# Antibody replacements against a DUF3768 protein

The target, a DUF3768 domain-containing protein from Alphaproteobacteria: MNDAAKIAILNDRARQTFMDCRVVITQGIQSLGETATAEILSAVQSFDAFTADNDPYGEHDFGKIIYAGTDVFWKWDYYDLDFTMHSPDPTDTTVTARVLTIMLAEEY

The starting antibody Fv: VH: QVQLVQSGAEVKKPGSSVKVSCKASGGTFSRDEVSWVRQAPGQGLEWMGGIIFFLGAANYAQKFQGRVTITADESTSTAYMELSSLRSEDTAVYYCARARLSATEGDGFDVWGQGTMVTVSS VL: QSVLTQPPSVSGAPGQRVTISCTGGNSYIGLFSIVHWYQQLPGAAPKLLIYGNNQRASGVPDRFSGSQSGTSASLAITGLQADDEADYYCQSYNLVLNADFFGGGTQLTVL

Modelled complex:
Amino acid sequence: MNDAAKIAILNDRARQTFMDCRVVITQGIQSLGETATAEILSAVQSFDAFTADNDPYGEHDFGKIIYAGTDVFWKWDYYDLDFTMHSPDPTDTTVTARVLTIMLAEEY
Amino acid sequence: QVQLVQSGAEVKKPGSSVKVSCKASGGTFSRDEVSWVRQAPGQGLEWMGGIIFFLGAANYAQKFQGRVTITADESTSTAYMELSSLRSEDTAVYYCARARLSATEGDGFDVWGQGTMVTVSS
Amino acid sequence: QSVLTQPPSVSGAPGQRVTISCTGGNSYIGLFSIVHWYQQLPGAAPKLLIYGNNQRASGVPDRFSGSQSGTSASLAITGLQADDEADYYCQSYNLVLNADFFGGGTQLTVL
């Protein structure tokens, strides 16, 4: 299994469960209200619409959803455990802190 | 191993402000969230707000919006909480508490400071 | 008033099992929330017992356990001992609200 496939498995598990990661929602998402925020979080968890165009490296590290006509992006970033730099190995959960950011497309 | 050491007790008049410090001893806050929790005499715990050190981002309980300011100084590993427009109802023990940011959001407040008594009286 | 409801007191005899409930509705305990539990002895700062709904903190014996179902969380203490007599607090973090909440606390008496 190549590194991209390993990363995709880790990203999918973390995104679908919100476990083994840090989830960050932006002020733009929160400003839509509690009901919208909860529905967006659920939609991000259930996202599976990866294509060659939107996921060219097969890492499942970015996606777009549409909520009530509003474009919403979600995105993985990989940090070292001290949150000072990029992870030394995103395939190794013992050295990686995964951060999922959910934002309005205009905040990207 | 990390200990949180808070500044000493304070007696304040209504309408004034108080600023309480919380310093990491035996470690740093670099990957921590530090929150402030108060407890009035004979009452329960009340979350006031917190700050994630490496982001410098503070978040506040709605009840305290506009009266509380939480800041961090990474160079000294110290968090601060300032509460303004004090009233007698603000008499409480003020705790700082930290959660180590692991790869998950599920970590509780595993280290607490000793508490700082703030008394508001005329 | 706390938005997380705990019974004000519970009691049990040594060796028995007690449970302490924490109820907050969908906004405070539910799909995007995580619950923690704390013990507070008289005159002391709170001590973490359970984090992440059901994980024991370091040094906490396995007779303490946490669970969450629907909009309710529960702390169970089995093999009750005299030194379990303390105040117990639930705390939720809810991602939608981006905020923490404490329950009102439960005084446990060992009879």

The target site spans a helical face (Q30 to Q45), a loop and strand (F18 to I25), and a patch around F83. The light chain initially covers the helical face, while the heavy chain meets the strand and F83. Numbering is sequential along each chain.

All structures and binding effects are computed from modelled interfaces, not measured. Each mutant is compared with the baseline, the best design so far.

## CDR-H3 and CDR-H2

Heavy-chain T104I lowers predicted affinity. Threonine rests against target D20, while the isoleucine mutant has no reliable pose. Replacing a hydroxyl with hydrocarbon may suit this polar spot poorly.

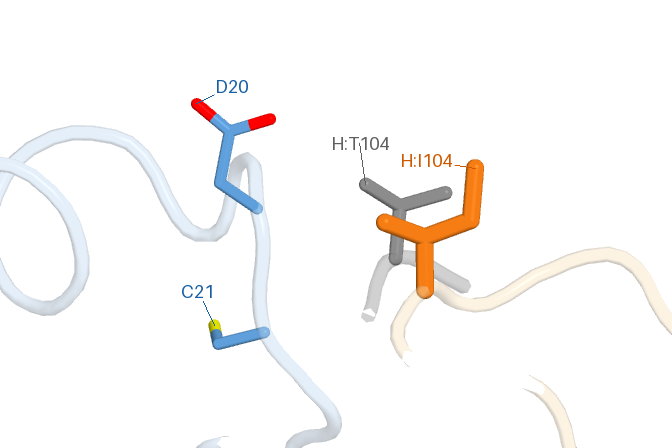
Heavy-chain T104I near target D20 and C21, with the old side chain gray, the new one orange and target residues blue. These views use one predicted model apiece and draw its polar contacts as dashes; the description keeps to bonds found in a majority of the models.

Heavy-chain F54A comes out behind in the prediction. Phenylalanine packs against target F83, and a methyl group probably cannot replace that ring contact, though the mutant's placement is uncertain.

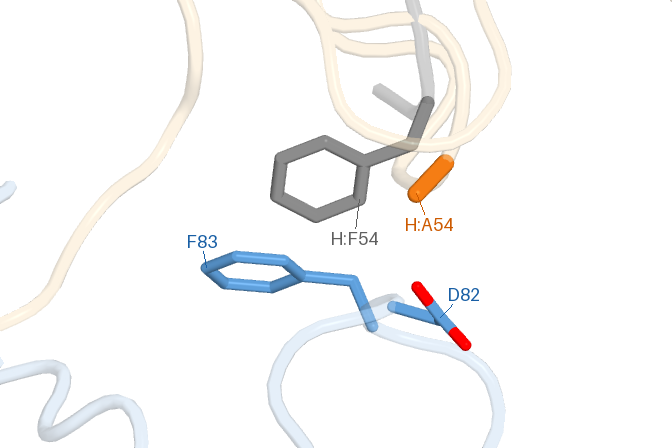
Heavy-chain F54A near target D82 and F83.

Heavy-chain I52L is predicted to be neutral. Isoleucine grazes target R22 and leucine grazes target V24, so neither seems to contribute much. The baseline stays.

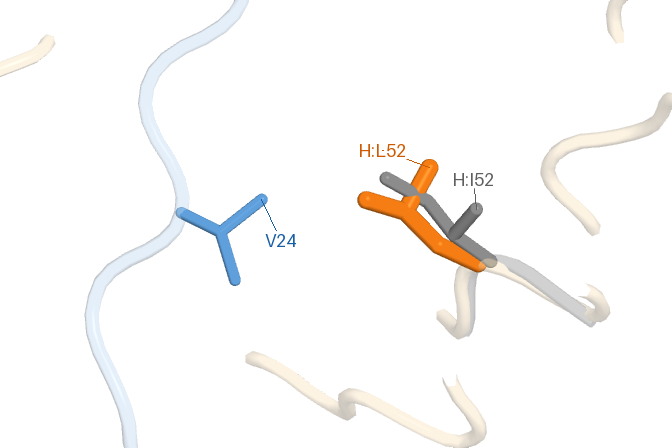
Heavy-chain I52L near target V24, with the old binder overlaid on the new pose.

## Around target F83 and the helical face

With heavy-chain L101F and light-chain V96K/N98R together, the modelled interface deteriorates sharply. The original residues contact target F83, E34/T37/A38 and Q30, respectively. Larger side chains might crowd these surfaces, but the pose is unresolved and no single replacement can be blamed.

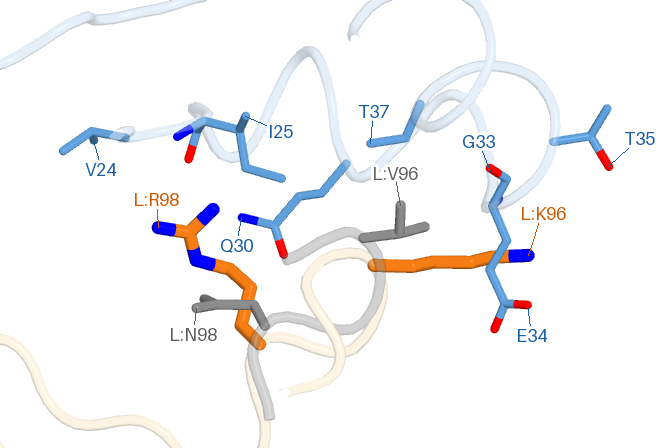
Light-chain V96K/N98R overlaid on the baseline pose, near target V24, I25, Q30 and E34.

Heavy-chain F54M is predicted to be deleterious, and yields no dependable pose. Methionine is hydrophobic but flexible, so together with the alanine result this suggests that target F83 favors a flat aromatic partner.

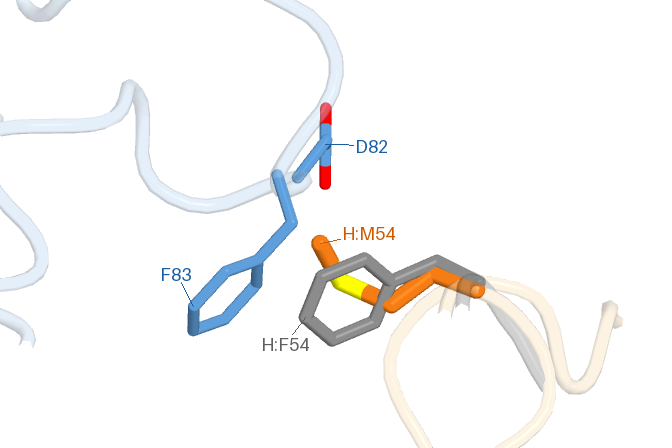
Heavy-chain F54M overlaid on the baseline pose, near target D82 and F83.

Predicted affinity is higher with heavy-chain L101S. Leucine's packing against target F83 gives way to a hydrogen bond with target R22. Heavy-chain S30 also bonds to the target D82 backbone and heavy-chain I52 settles against R22, although heavy-chain A103 loses its backbone bond to target C21. A small polar residue seems to fit better beside the arginine. This mutant becomes the baseline.

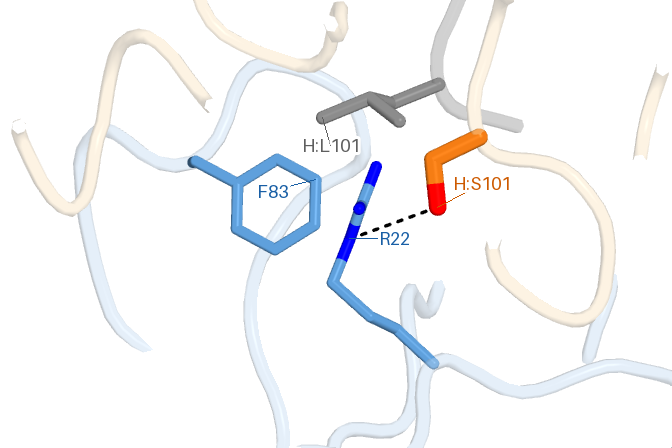
Heavy-chain L101S with target R22 and F83.

Light-chain S27R comes out ahead in the prediction and is carried forward. Serine hardly reaches target E34, whereas the long, positive arginine forms a salt bridge with it, the likely source of the gain. Heavy-chain S101 also picks up contact with target F83.

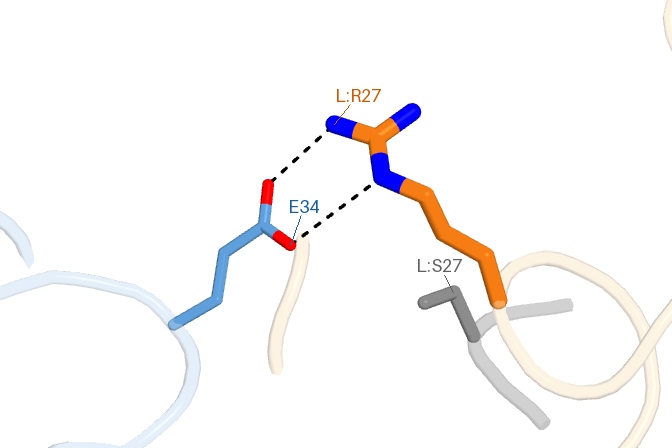
Light-chain S27R with target E34.

## The CDR-H3 tip and CDR-L3 edge

Heavy-chain A103S leaves predicted affinity about the same. In the current baseline, alanine contacts target D20 and makes backbone hydrogen bonds with D20 and C21. Serine only brushes D20, and the contacts do not explain why this costs so little. Alanine stays.

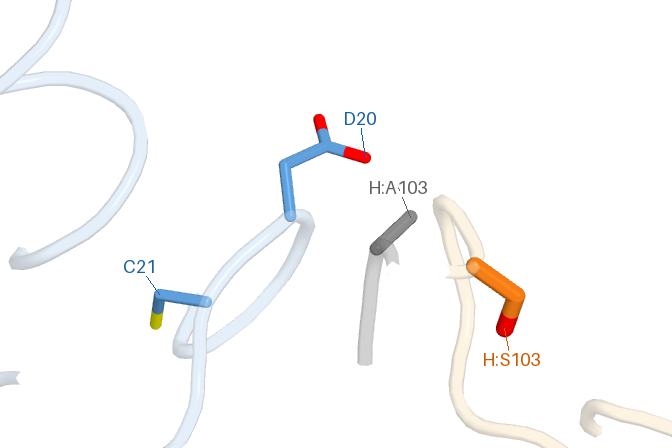
Heavy-chain A103S with target D20 and C21.

For heavy-chain E105D, the modelled interface is about as good as before. Glutamate forms a salt bridge with target R22, while the shorter aspartate just skims target M19. That bridge appears dispensable, but the replacement is not adopted.

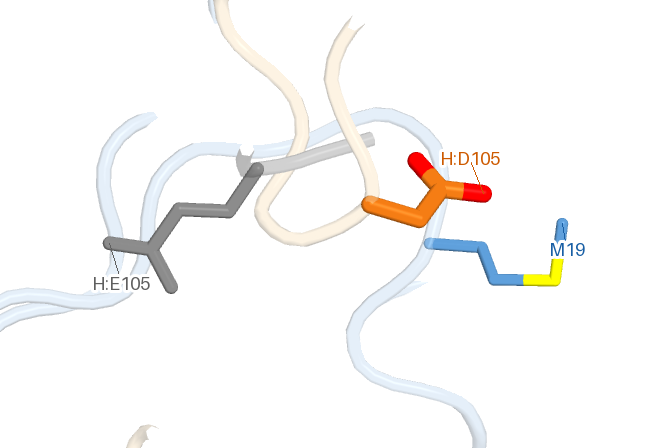
Heavy-chain E105D near target M19, with the old binder overlaid on the new pose.

Light-chain N98S is predicted to be neutral and is set aside. Asparagine packs and hydrogen-bonds with target Q30, which serine scarcely touches. The two preceding mutants also lose this packing at no clear cost, suggesting that it matters little.

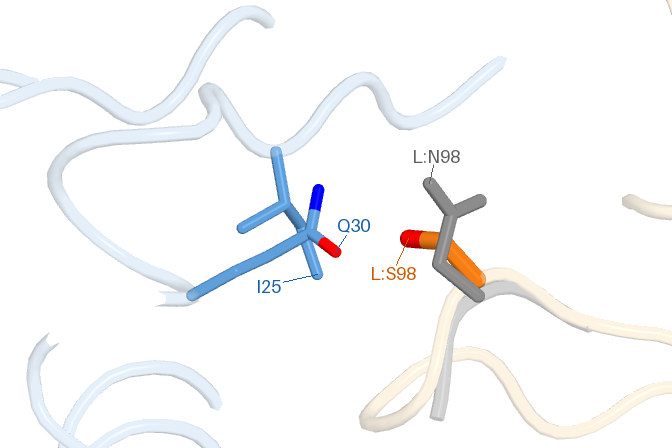
Light-chain N98S near target I25 and Q30.

## The heavy chain over the F83 patch

The modelled interface improves with heavy-chain S30R/A99S/S102T, which becomes the baseline. Position 30 trades a hydrogen bond to the target D82 backbone for one to the F83 backbone, and the arginine lies against target F83 and T84. Position 99 has no steady target contact before or after. S102 only grazes target D20 and C21, whereas T102, with its extra methyl, packs against target L81, F83 and A97.

Heavy-chain S101 and T104 gain backbone bonds with target R22 and C21, respectively, while heavy-chain E33 loses a salt bridge to R22. Fuller coverage of the F83 patch plausibly helps, but credit cannot be divided among the replacements.

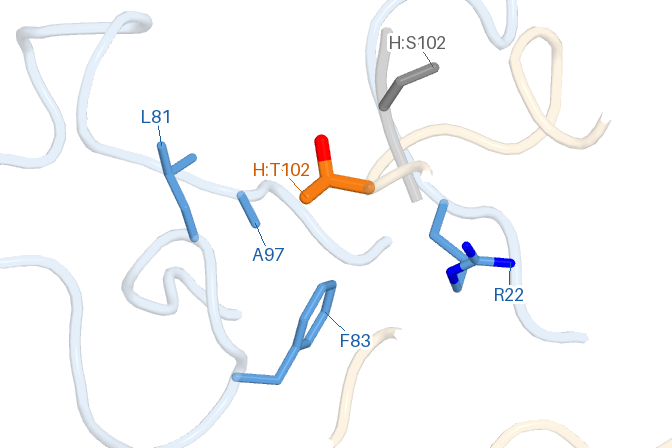
Heavy-chain S102T with target R22, L81, F83 and A97.

Predicted affinity is much lower with heavy-chain F54I. The ring now spans target Y79, F83 and V99, of which isoleucine retains only F83. Heavy-chain T102 also loses its F83 contact. As with alanine and methionine, a nonaromatic side chain seems unable to fill this space.

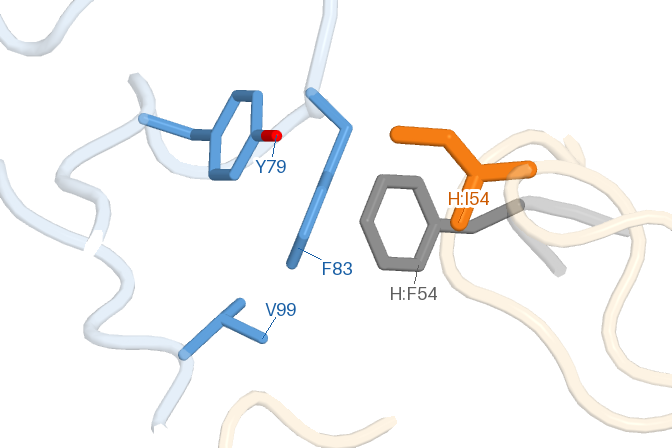
Heavy-chain F54I with target Y79, F83 and V99.

Heavy-chain L55W falls behind in the prediction. Leucine sits on target V24, and tryptophan extends this to target R22 and V99. However, heavy-chain A103 loses its packing with target D20 and C21, and heavy-chain E105 with target M19. The extra bulk may displace CDR-H3.

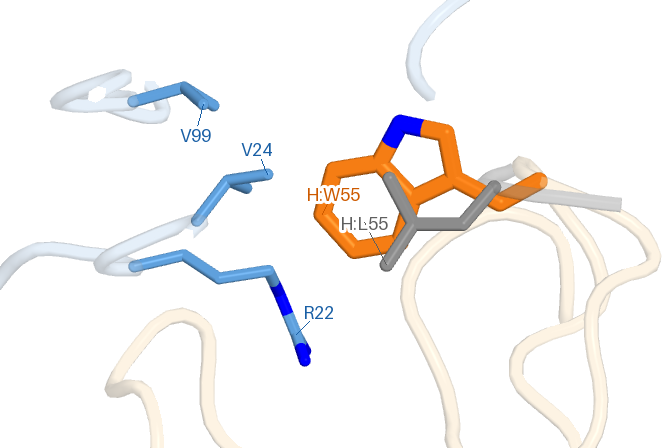
Heavy-chain L55W with target R22, V24 and V99.

## CDR-L3 and CDR-H3 along the target strand

With light-chain L95W, the modelled interface deteriorates. Leucine nestles among target F18, V23, I25 and L41, while tryptophan keeps only F18 and V23. Despite some new contacts elsewhere, heavy-chain R31 and S101 lose hydrogen bonds to target L81 and R22. The rigid ring may be too large to seat in this hydrophobic cluster.

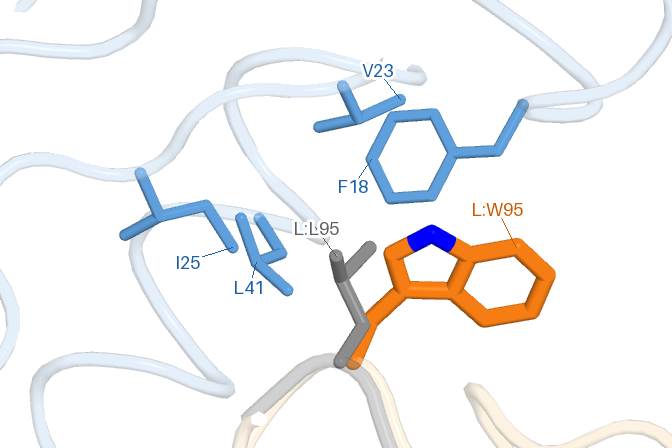
Light-chain L95W with target F18, V23, I25 and L41.

Heavy-chain T102N is predicted to be deleterious. Threonine's packing against target L81, F83 and A97 fades to glancing contact, and neighboring heavy-chain A103 loses its packing too. A polar amide probably suits this nonpolar patch less well than threonine's methyl.

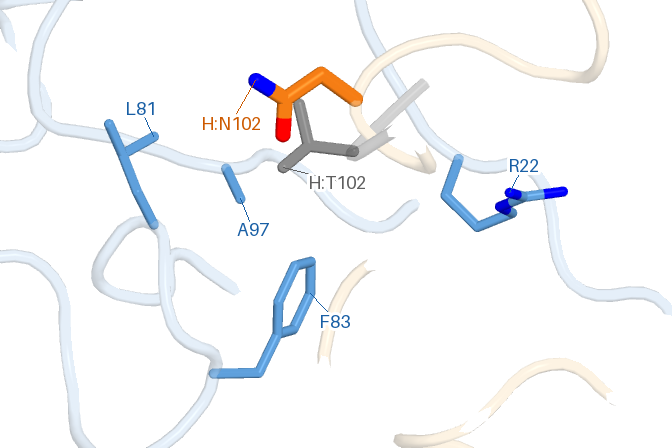
Heavy-chain T102N with target R22, L81, F83 and A97.

Heavy-chain T104D gives lower predicted affinity. Threonine pairs backbones with target C21 and hydrogen-bonds to the target V23 backbone. Aspartate makes neither bond, and heavy-chain T102 loses contact with target F83 and A97. Charge repulsion from target D20 may contribute. Since isoleucine also scores lower in its own comparison, an uncharged hydroxyl appears to be preferred.

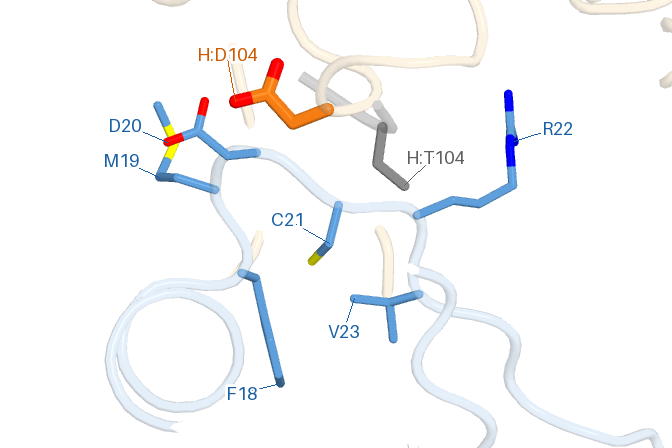
Heavy-chain T104D beside target F18 through V23.

## The overall interface

The best design combines heavy-chain S30R/A99S/L101S/S102T with light-chain S27R. Its modelled pose is confident, and it comes out far ahead of the start in the prediction.

Its sequence: VH: QVQLVQSGAEVKKPGSSVKVSCKASGGTFRRDEVSWVRQAPGQGLEWMGGIIFFLGAANYAQKFQGRVTITADESTSTAYMELSSLRSEDTAVYYCARSRSTATEGDGFDVWGQGTMVTVSS VL: QSVLTQPPSVSGAPGQRVTISCTGGNRYIGLFSIVHWYQQLPGAAPKLLIYGNNQRASGVPDRFSGSQSGTSASLAITGLQADDEADYYCQSYNLVLNADFFGGGTQLTVL

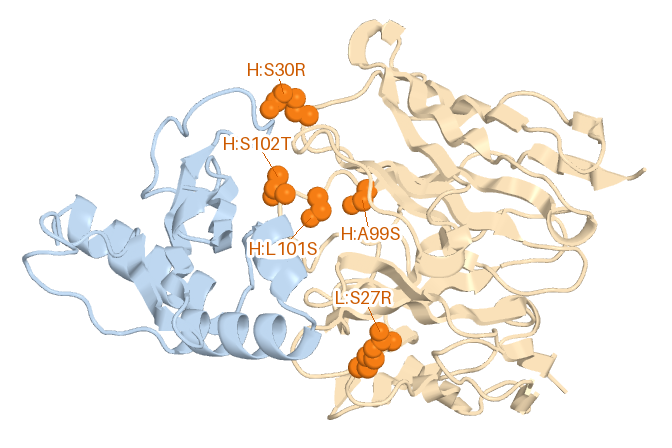
The final complex, with the target pale blue, the binder pale orange and side chains that differ from the start as orange spheres.

At the target's F83 patch, the predictions favor an aromatic ring at heavy-chain 54 and a compact threonine at 102. Heavy-chain R30 and R31 border the patch with bonds to the target backbone, though their contributions are not isolated. Along target C21 to V23, the predictions favor small hydroxyl-bearing residues at heavy-chain 101 and 104, in a loop that hydrogen-bonds through its backbone.

On the light chain, they favor leucine at 95 for the hydrophobic cluster and a long positive side chain at 27 opposite target E34. Conservative replacements at heavy-chain 52, 103 and 105 and light-chain 98 make little predicted difference.

The predictions argue against removing the ring at heavy-chain 54, placing an amide at 102, or putting isoleucine or aspartate at 104. They also disfavor tryptophan at heavy-chain 55 or light-chain 95, where added bulk comes with lost contacts elsewhere.